Side-chain swaps in a nanobody designed against a DUF1876 protein

The target was a DUF1876 domain-containing protein from Actinomycetes.

Target sequence: MHTTTWSVEIFIGEHEDHTHAEARLTTAKSGRELSGEGTARRNPSDPDVPEIGDELATARALSDLAHKLLETAADDIGSMTHERVHLYR

Starting nanobody, numbered sequentially rather than by an antibody scheme: EVQLVESGGGLVQAGGSLRLSCAASGFTSRFTIFTWYRQAPGKEREWVAAIGSGGSTKYADSVKGRFTISRDNSKNTVYLQMNSLKPEDTAVYYCNVRIIDGGLELKSYWGQGTQVTVSS

Predicted starting complex, target first:
């Protein structure tokens, strides 16, 4: 059995009514780093609940990272086969 | 179509209790935040209690210890138990839902409101 460990770090910043999250993936292979970003905005007159702020921004960052990871996989496959590869979603 | 229907409002004496209900329909997402707001005559609308899909709750300072928000996911209904009511709690109470869809977009919907009147 062969295993590979990757790490994802979530960085969350809040400024006024905005939350910004960055998800940074570091793969063991080649030390490649990919990042996704997400934001969320709260109306100042609304309650400050985690689902609107930190959690939503983080979910968006992870979704963005997931899409970028798929793009990297398509590029890697294409360069190995000398053919254009299209990943379906 | 998303619909929110509030009920349970009425006239009650100070120190009394009321339980508001908000029946929600017209959406399939389970990622929702319900918030009760209130608006007294001549004042801006203010939030009083919120509950997320994970069950976390938040309360405005003016109602902490007196109001309890809860949800029944099987009925898609949110409740506000209001105890130790004060004349200052007199307002129209509105149910709001914020829905996060599969595209991670936040959409907000409002009910029509229910009147709560607390007499001294």
């Amino acid at each position: 059995m062969h295993t590979t460990t990757w790490s994802v770090e979530i960085f969350i910043g809040e400024h006024e009514d905005h939350t910004h999250a960055e998800a940074r993936l570091t793969t063991a292979k080649s030390g490649r780093e990919l990042s996704g970003e997400g934001t969320a905005r709260r109306n100042p007159s609304d309650p400050d609940v985690p689902e609107i702020g930190d959690e939503l921004a983080t979910a968006r960052a992870l979704s963005d990272l997931a899409h970028k990871l798929l793009e990297t996989a398509a590029d890697d496959i294409g360069s190995m086969t000398h053919e254009r590869v299209h990943l379906y979603r | 179509e998303v619909q929110l229907v509030e009920s349970g409002g009425g006239l009650v004496q100070a120190g009394g209790s009321l339980r508001l209900s908000c029946a929600a329909s017209g959406f399939t997402s389970r990622f929702t935040i319900f918030t009760w707001y209130r608006q007294a005559p001549g004042k801006e609308r203010e939030w009083v209690a919120a509950i997320g899909s994970g069950g976390s709750t938040k309360y405005a300072d003016s109602v902490k210890g007196r109001f309890t928000i809860s949800r029944d996911n099987s009925k898609n209904t949110v409740y506000l138990q209001m105890n130790s009511l004060k004349p200052e709690d007199t307002a129209v109470y509105y149910c709001n839902v914020r829905i996060i869809d599969g595209g991670l977009e936040l959409k907000s919907y409002w009910g029509q409101g229910t009147q709560v009147t607390v007499s001294s």

All structures and effects on binding below were computed, and are best read as plausible estimates rather than measurements.

The first step, p.Ile100Lys in CDR3, weakened the modelled interaction relative to the starting design, which remained the baseline. Ile100 had rested against the target's Leu56, whereas the lysine variant could not be placed reliably. A charged side chain was probably a poor partner for this hydrophobic spot.

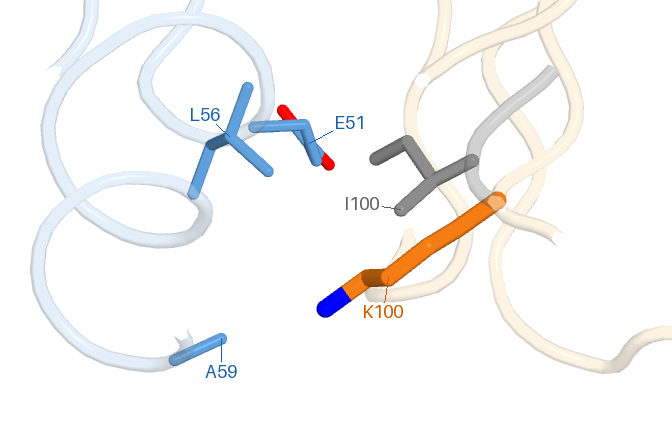
The p.Ile100Lys swap near target Glu51, Leu56 and Ala59, with the old side chain in gray, the new one in orange and target residues in blue. These views use one predicted model apiece and draw its polar contacts as dashes; a bond that most other predictions lack is treated as absent in the text.

With p.Arg98Lys, also in CDR3, the design came out ahead in the prediction and became the baseline. Arginine had formed a salt bridge with the target's Asp46 and lain against both that residue and Ile52. Lysine kept the charge pairing and contact with Asp46 but no longer touched Ile52, so the contacts did not explain the gain.

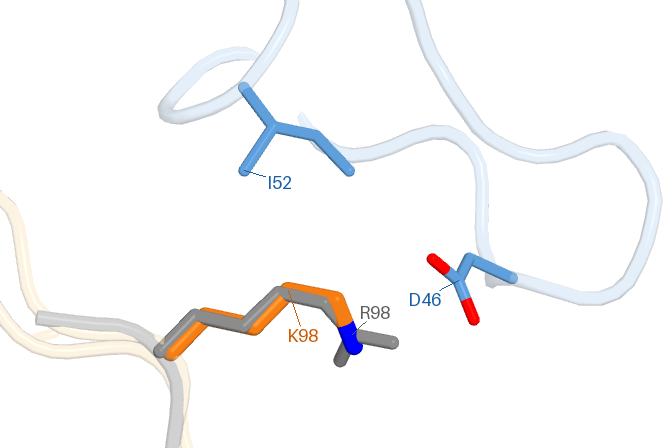
The p.Arg98Lys swap with target Asp46 and Ile52.

The CDR1 swap p.Arg30Ser left predicted binding about the same and was not kept. Neither side chain touched the target consistently, which suggested that this position contributed little.

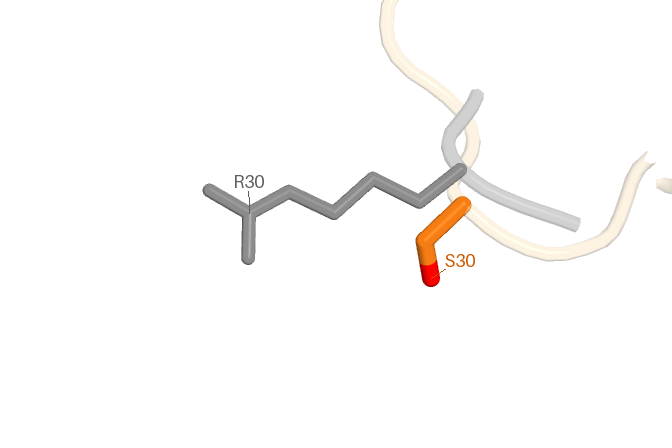
The p.Arg30Ser swap, with no target residue near enough to be drawn.

Next, p.Gly52Arg in CDR2 was predicted to bind worse, and the baseline stood. The glycine had only grazed the target's Glu51, while arginine lay against Val49 and formed a salt bridge with Glu55. The binder's Ile33 also shifted from target Glu51 to Ile52. Fitting a side chain here may have disturbed the surroundings more than the salt bridge could repay.

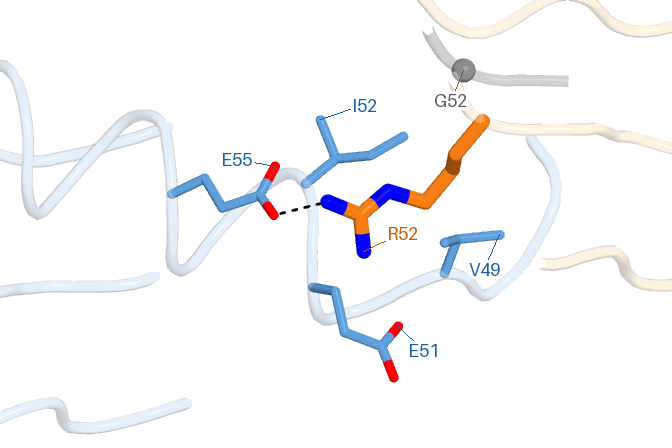
The p.Gly52Arg swap among target Val49, Glu51, Ile52 and Glu55.

The CDR3 swap p.Leu104Asp fell far behind in the prediction and was dropped. Leucine had sat against the target's Ala59 and Arg60, with a backbone hydrogen bond to the latter, but the aspartate variant had no dependable binding pose. Although an acid might seem suited to a nearby arginine, the position apparently needed nonpolar contact with the helix.

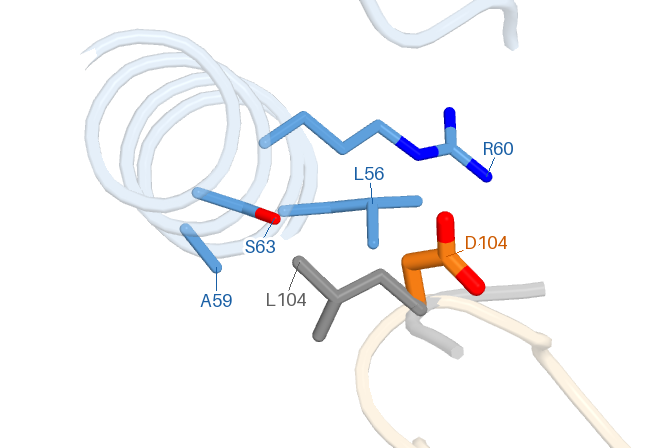
The p.Leu104Asp swap beside target Leu56, Ala59, Arg60 and Ser63.

A step combining p.Phe31Leu, p.Ser56Gly, p.Lys98Ala and p.Ser108Gly made the modelled interaction much weaker and was discarded. In the baseline, Phe31 in CDR1 leaned on the target's Glu51, Ser56 in CDR2 brushed the same residue, Lys98 paired with target Asp46, and Ser108 in CDR3 had no stable contact. The variant could not be positioned with confidence. Removing the lysine's charge was a plausible cause, but its effect could not be separated from the others.

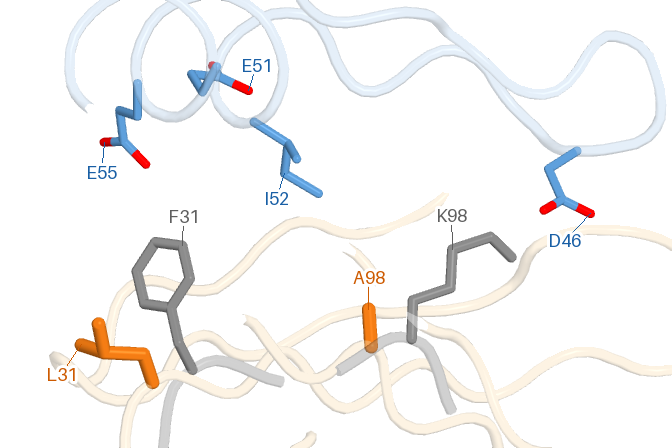
The p.Lys98Ala and p.Phe31Leu swaps with target Asp46, Glu51, Ile52 and Glu55.

For p.Leu106Lys in CDR3, predicted binding was worse, so leucine stayed. Both side chains touched the target's Ile52, and lysine added a hydrogen bond to the backbone of target Arg41. Elsewhere, the binder's Ile33 reached target Ile52, and its Ser53 made a backbone hydrogen bond to target Glu51. These additions did not account for the decline, though the greasy isoleucine may have favored an uncharged neighbor.

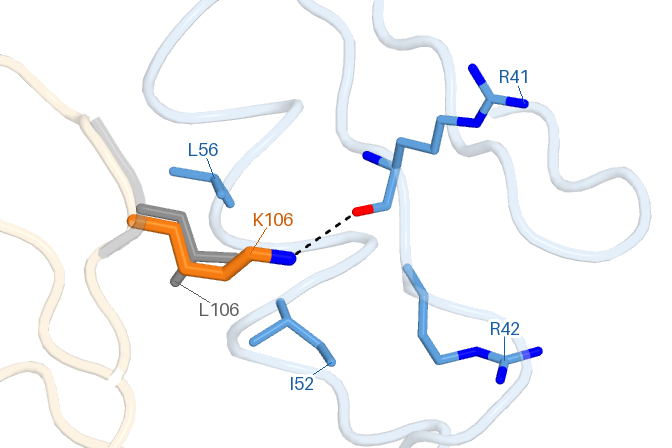
The p.Leu106Lys swap with target Arg41, Arg42, Ile52 and Leu56.

The modelled interaction grew stronger with p.Ser56Arg, which joined Lys98 in the baseline. Serine had scarcely reached the target's Glu51. Arginine lay against target Pro50 and formed salt bridges with Glu51 and Glu55, so its length and positive charge probably suited this acidic start of the helix.

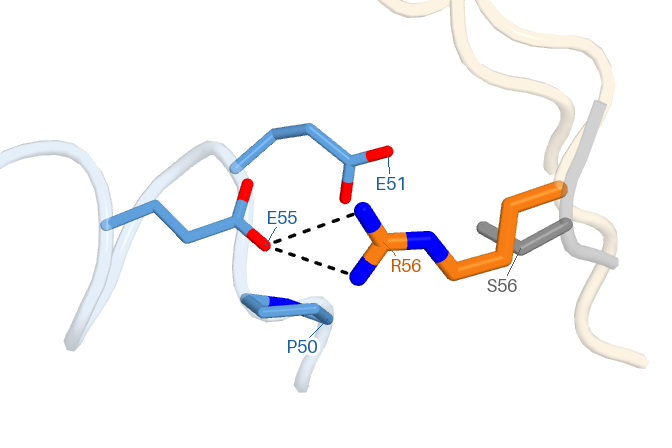
The p.Ser56Arg swap with target Pro50, Glu51 and Glu55.

Together, p.Arg56Ser, p.Lys98Arg, p.Gly102Leu and p.Gly103Ala came out about level in the prediction and were not adopted. Ser56 gave up the salt bridges but now sat against the target's Glu51, hydrogen bonding to it through backbone and side chain. Arg98 still paired with target Asp46, and CDR3 positions 102 and 103 remained without steady contact.

Around them, the binder's Phe31 gained contact with target Glu55, Ile33 moved from Glu51 to Val49, and Ser53 gained a backbone hydrogen bond to Glu51. Binder Trp47 lost contact with target Asp46, and Lys58 lost its hydrogen bond to the Asp48 backbone. This rearrangement may have offset the reversal of the earlier gains.

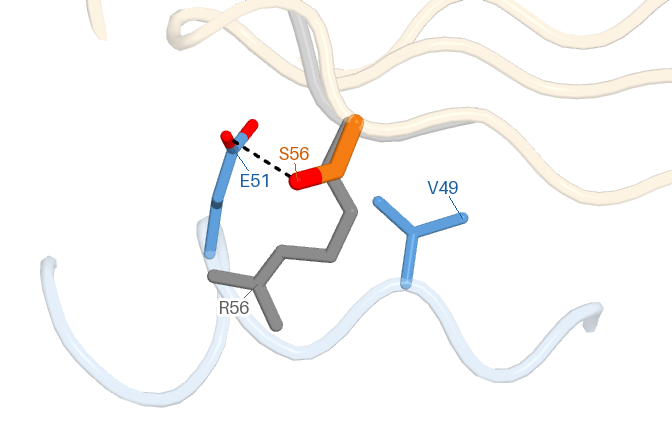
The p.Arg56Ser swap with target Val49 and Glu51, the old binder overlaid on the new pose.

Predicted binding was essentially unchanged by p.Thr35Val in CDR1, and the baseline was retained. The similarly shaped threonine and valine both rested on the target's Pro47, suggesting that the hydroxyl was dispensable.

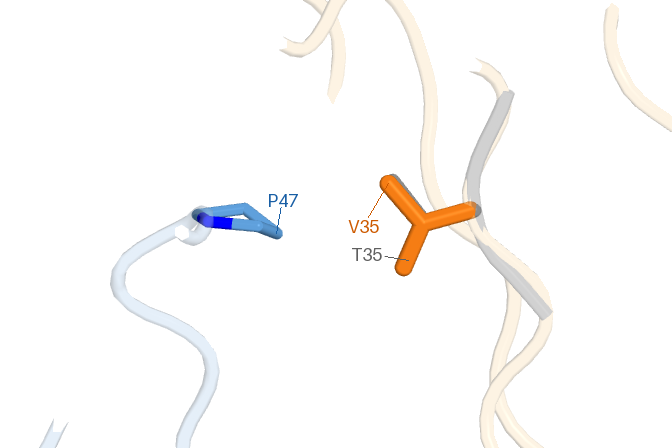
The p.Thr35Val swap against target Pro47.

The combination of p.Ile33Ala, p.Thr35Val, p.Ser53Arg and p.Arg56Asn was predicted to bind better, and all four swaps entered the baseline. In CDR1, Ala33 touched the target's Ile52 where isoleucine had touched Glu51, and Val35 stayed on target Pro47. In CDR2, position 53 went from no steady contact to a salt bridge with target Glu55. Asn56 lost the arginine's salt bridges but lay against target Pro50 and Glu51, with backbone and side-chain hydrogen bonds to the glutamate.

The binder's unchanged Thr32 also engaged the target, touching Ile52 and hydrogen bonding to Glu55 and the Glu51 backbone, while binder Lys58 lost its bond to the Asp48 backbone. A smaller residue 33 may have let CDR1 settle closer, although the gain could not be assigned to any single swap.

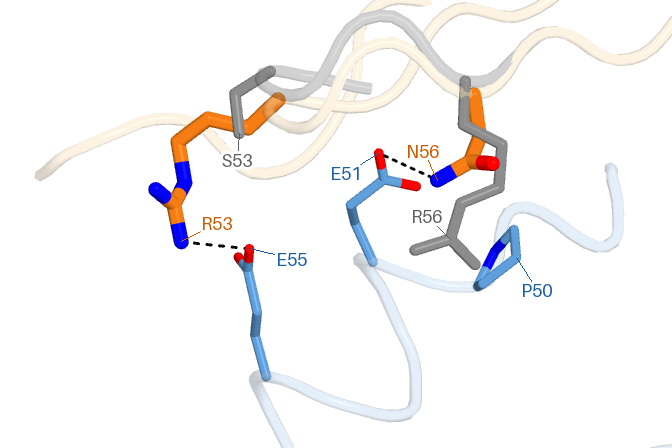
The p.Arg56Asn and p.Ser53Arg swaps with target Pro50, Glu51 and Glu55, the old binder overlaid on the new pose.

The step p.Gly52Asn came out far behind in the prediction and was set aside. Like glycine, asparagine only skimmed the target's Val49 and Glu51. However, the binder's Thr32, Gly54 and Gly55 all lost hydrogen bonds to Glu51, while Lys58 regained its bond to the target's Asp48 backbone. As with arginine, a side chain here seemed to disturb its neighbors, perhaps by crowding them or reshaping the loop.

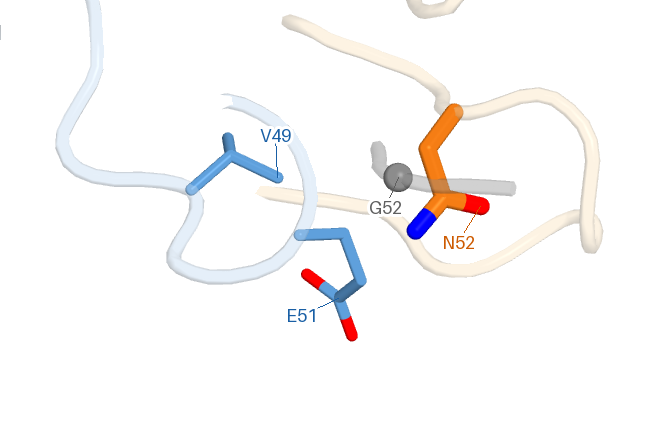
The p.Gly52Asn swap beside target Val49 and Glu51.

With p.Thr32Ser, the modelled interaction weakened, so threonine was kept. Serine maintained none of threonine's contacts with the target's Glu51, Ile52 and Glu55, and the binder's Gly55 and Asn56 lost their backbone hydrogen bonds to Glu51. Threonine's methyl group probably rested on the isoleucine and held the hydroxyl in a useful orientation.

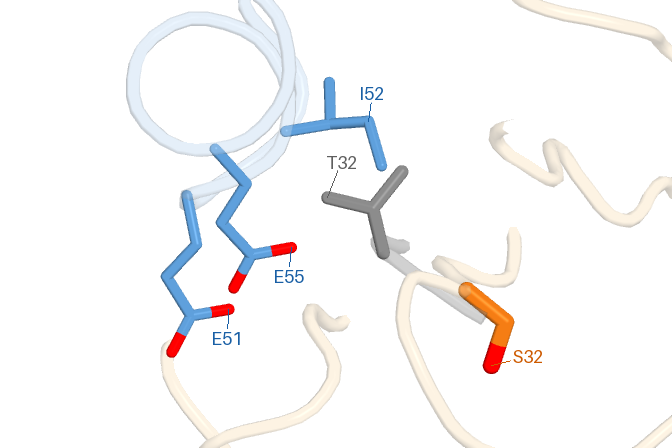
The p.Thr32Ser swap with target Glu51, Ile52 and Glu55.

The variant carrying p.Leu104Gly was predicted to bind worse and was not taken forward. Glycine preserved the backbone hydrogen bond to the target's Arg60 but lost leucine's packing against Ala59 and Arg60. Together with the aspartate result, this suggested that the nonpolar side chain itself mattered.

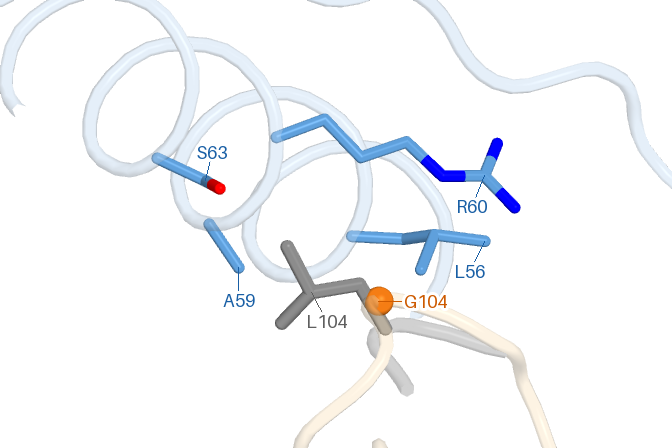
The p.Leu104Gly swap beside target Leu56, Ala59, Arg60 and Ser63.

Combining p.Gly54Leu, p.Asn56Gly, p.Leu104Tyr and p.Leu106Gly greatly weakened the modelled interaction, leaving the baseline in place. The binder's Gly54 and Asn56 had hydrogen bonded to target Glu51, Leu104 had covered target Ala59 and Arg60, and Leu106 had touched target Ile52. No reliable pose emerged. Disturbing CDR2 and CDR3 together probably removed too much support, but the individual costs were unresolved.

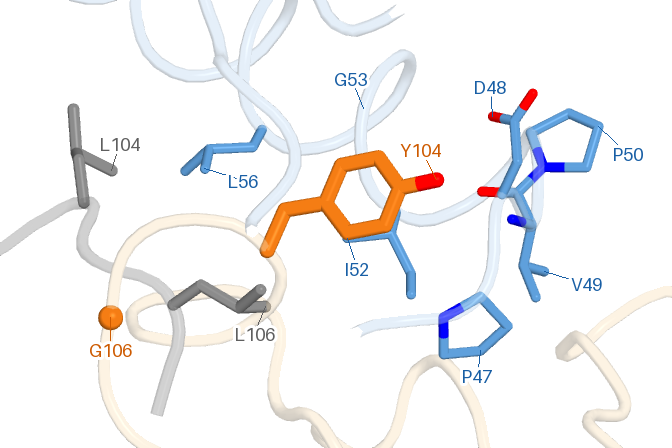
The p.Leu104Tyr and p.Leu106Gly swaps overlaid on the earlier design's pose, with target Pro47 to Pro50, Ile52, Gly53 and Leu56.

Predicted binding was far worse with p.Ala33Leu, p.Gly52Asn, p.Gly55Tyr and p.Leu106Asn, and none was retained. Leu33 touched the target's Val49 instead of Ile52, and Asn52 moved against target Glu51 and hydrogen bonded to it. Tyr55 lost glycine's backbone bond to that glutamate. Asn106 only brushed target Ile52, Leu56 and Arg60, where leucine had packed against Ile52. The binder's Thr32 lost its contacts, while Lys58 recovered its bond to the target's Asp48 backbone. Since p.Gly52Asn had been very costly alone, the other swaps could not be judged individually.

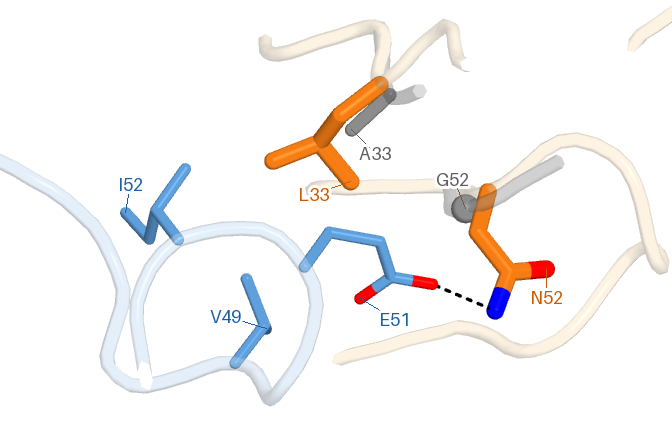
The p.Ala33Leu and p.Gly52Asn swaps with target Val49, Glu51 and Ile52, the old binder overlaid on the new pose.

On its own, p.Ala33Phe put the design far behind in the prediction, and alanine stayed. The ring touched the target's Glu51 as well as Ile52, and binder Lys58 again bonded to the Asp48 backbone. However, the binder's Thr32 lost its hold on target Glu51, Ile52 and Glu55. Isoleucine, leucine and phenylalanine at position 33 had all coincided with a disengaged Thr32, suggesting that bulk kept this neighbor from the helix.

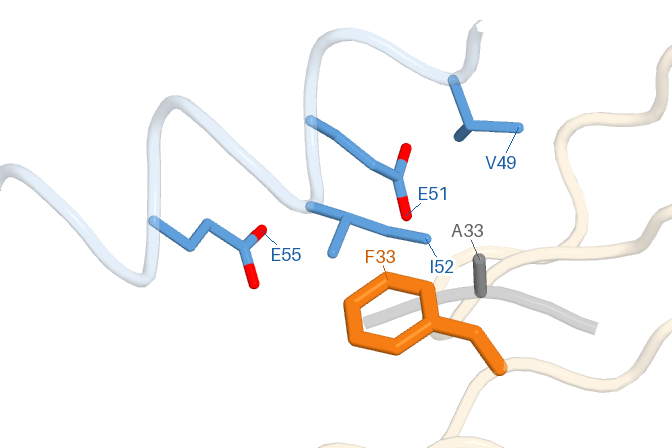
The p.Ala33Phe swap among target Val49, Glu51, Ile52 and Glu55.

The swap p.Arg53Asn made little difference to the modelled interaction and was not kept. Asparagine lost the salt bridge to the target's Glu55 and only grazed that residue and Glu51. The binder's Arg30 paired with Glu55 instead, which may have compensated.

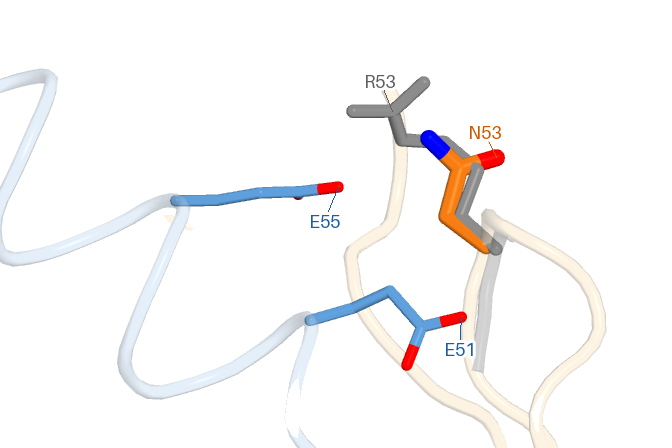
The p.Arg53Asn swap near target Glu51 and Glu55.

The best design overall carried p.Ile33Ala, p.Thr35Val, p.Ser53Arg, p.Ser56Asn and p.Arg98Lys. It was predicted to bind far better than the starting nanobody, with moderate confidence in the modelled interface.

Final sequence: EVQLVESGGGLVQAGGSLRLSCAASGFTSRFTAFVWYRQAPGKEREWVAAIGRGGNTKYADSVKGRFTISRDNSKNTVYLQMNSLKPEDTAVYYCNVKIIDGGLELKSYWGQGTQVTVSS

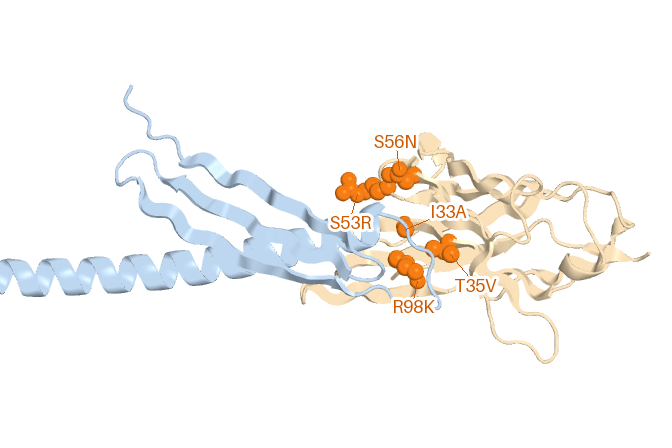
The final complex, with the target in pale blue, the binder in pale orange and side chains that differ from the start as orange spheres.

Overall, the predictions favored a binder that held the target's Asp46 loop and followed the helix from Pro50 to Arg60. At the loop, binder Lys98 supplied a positive charge for Asp46 and framework Tyr37 a hydrogen bond, while binder Val35, Trp47 and Ala50 covered Pro47 and Lys58 lay along Asp48 and Val49. At the helix start, target Glu51 was served by hydrogen bonds from binder Thr32, Asn56 and the backbones of Gly54 and Gly55. Target Glu55 drew a positive partner, though Arg53 was replaceable in that role.

Along the helix, the predictions favored nonpolar side chains: binder Leu106 on target Ile52, Ile100 on Leu56, and Leu104 on Ala59 and Arg60, with binder Glu105 adding a salt bridge to that arginine. They also favored threonine at binder position 32, a small residue at 33 and glycine at 52. They disfavored bulk at those last two positions, lysine at 100 or 106, and aspartate or glycine at 104. Added contacts brought no predicted benefit when they came at the expense of the hydrogen bonds around target Glu51.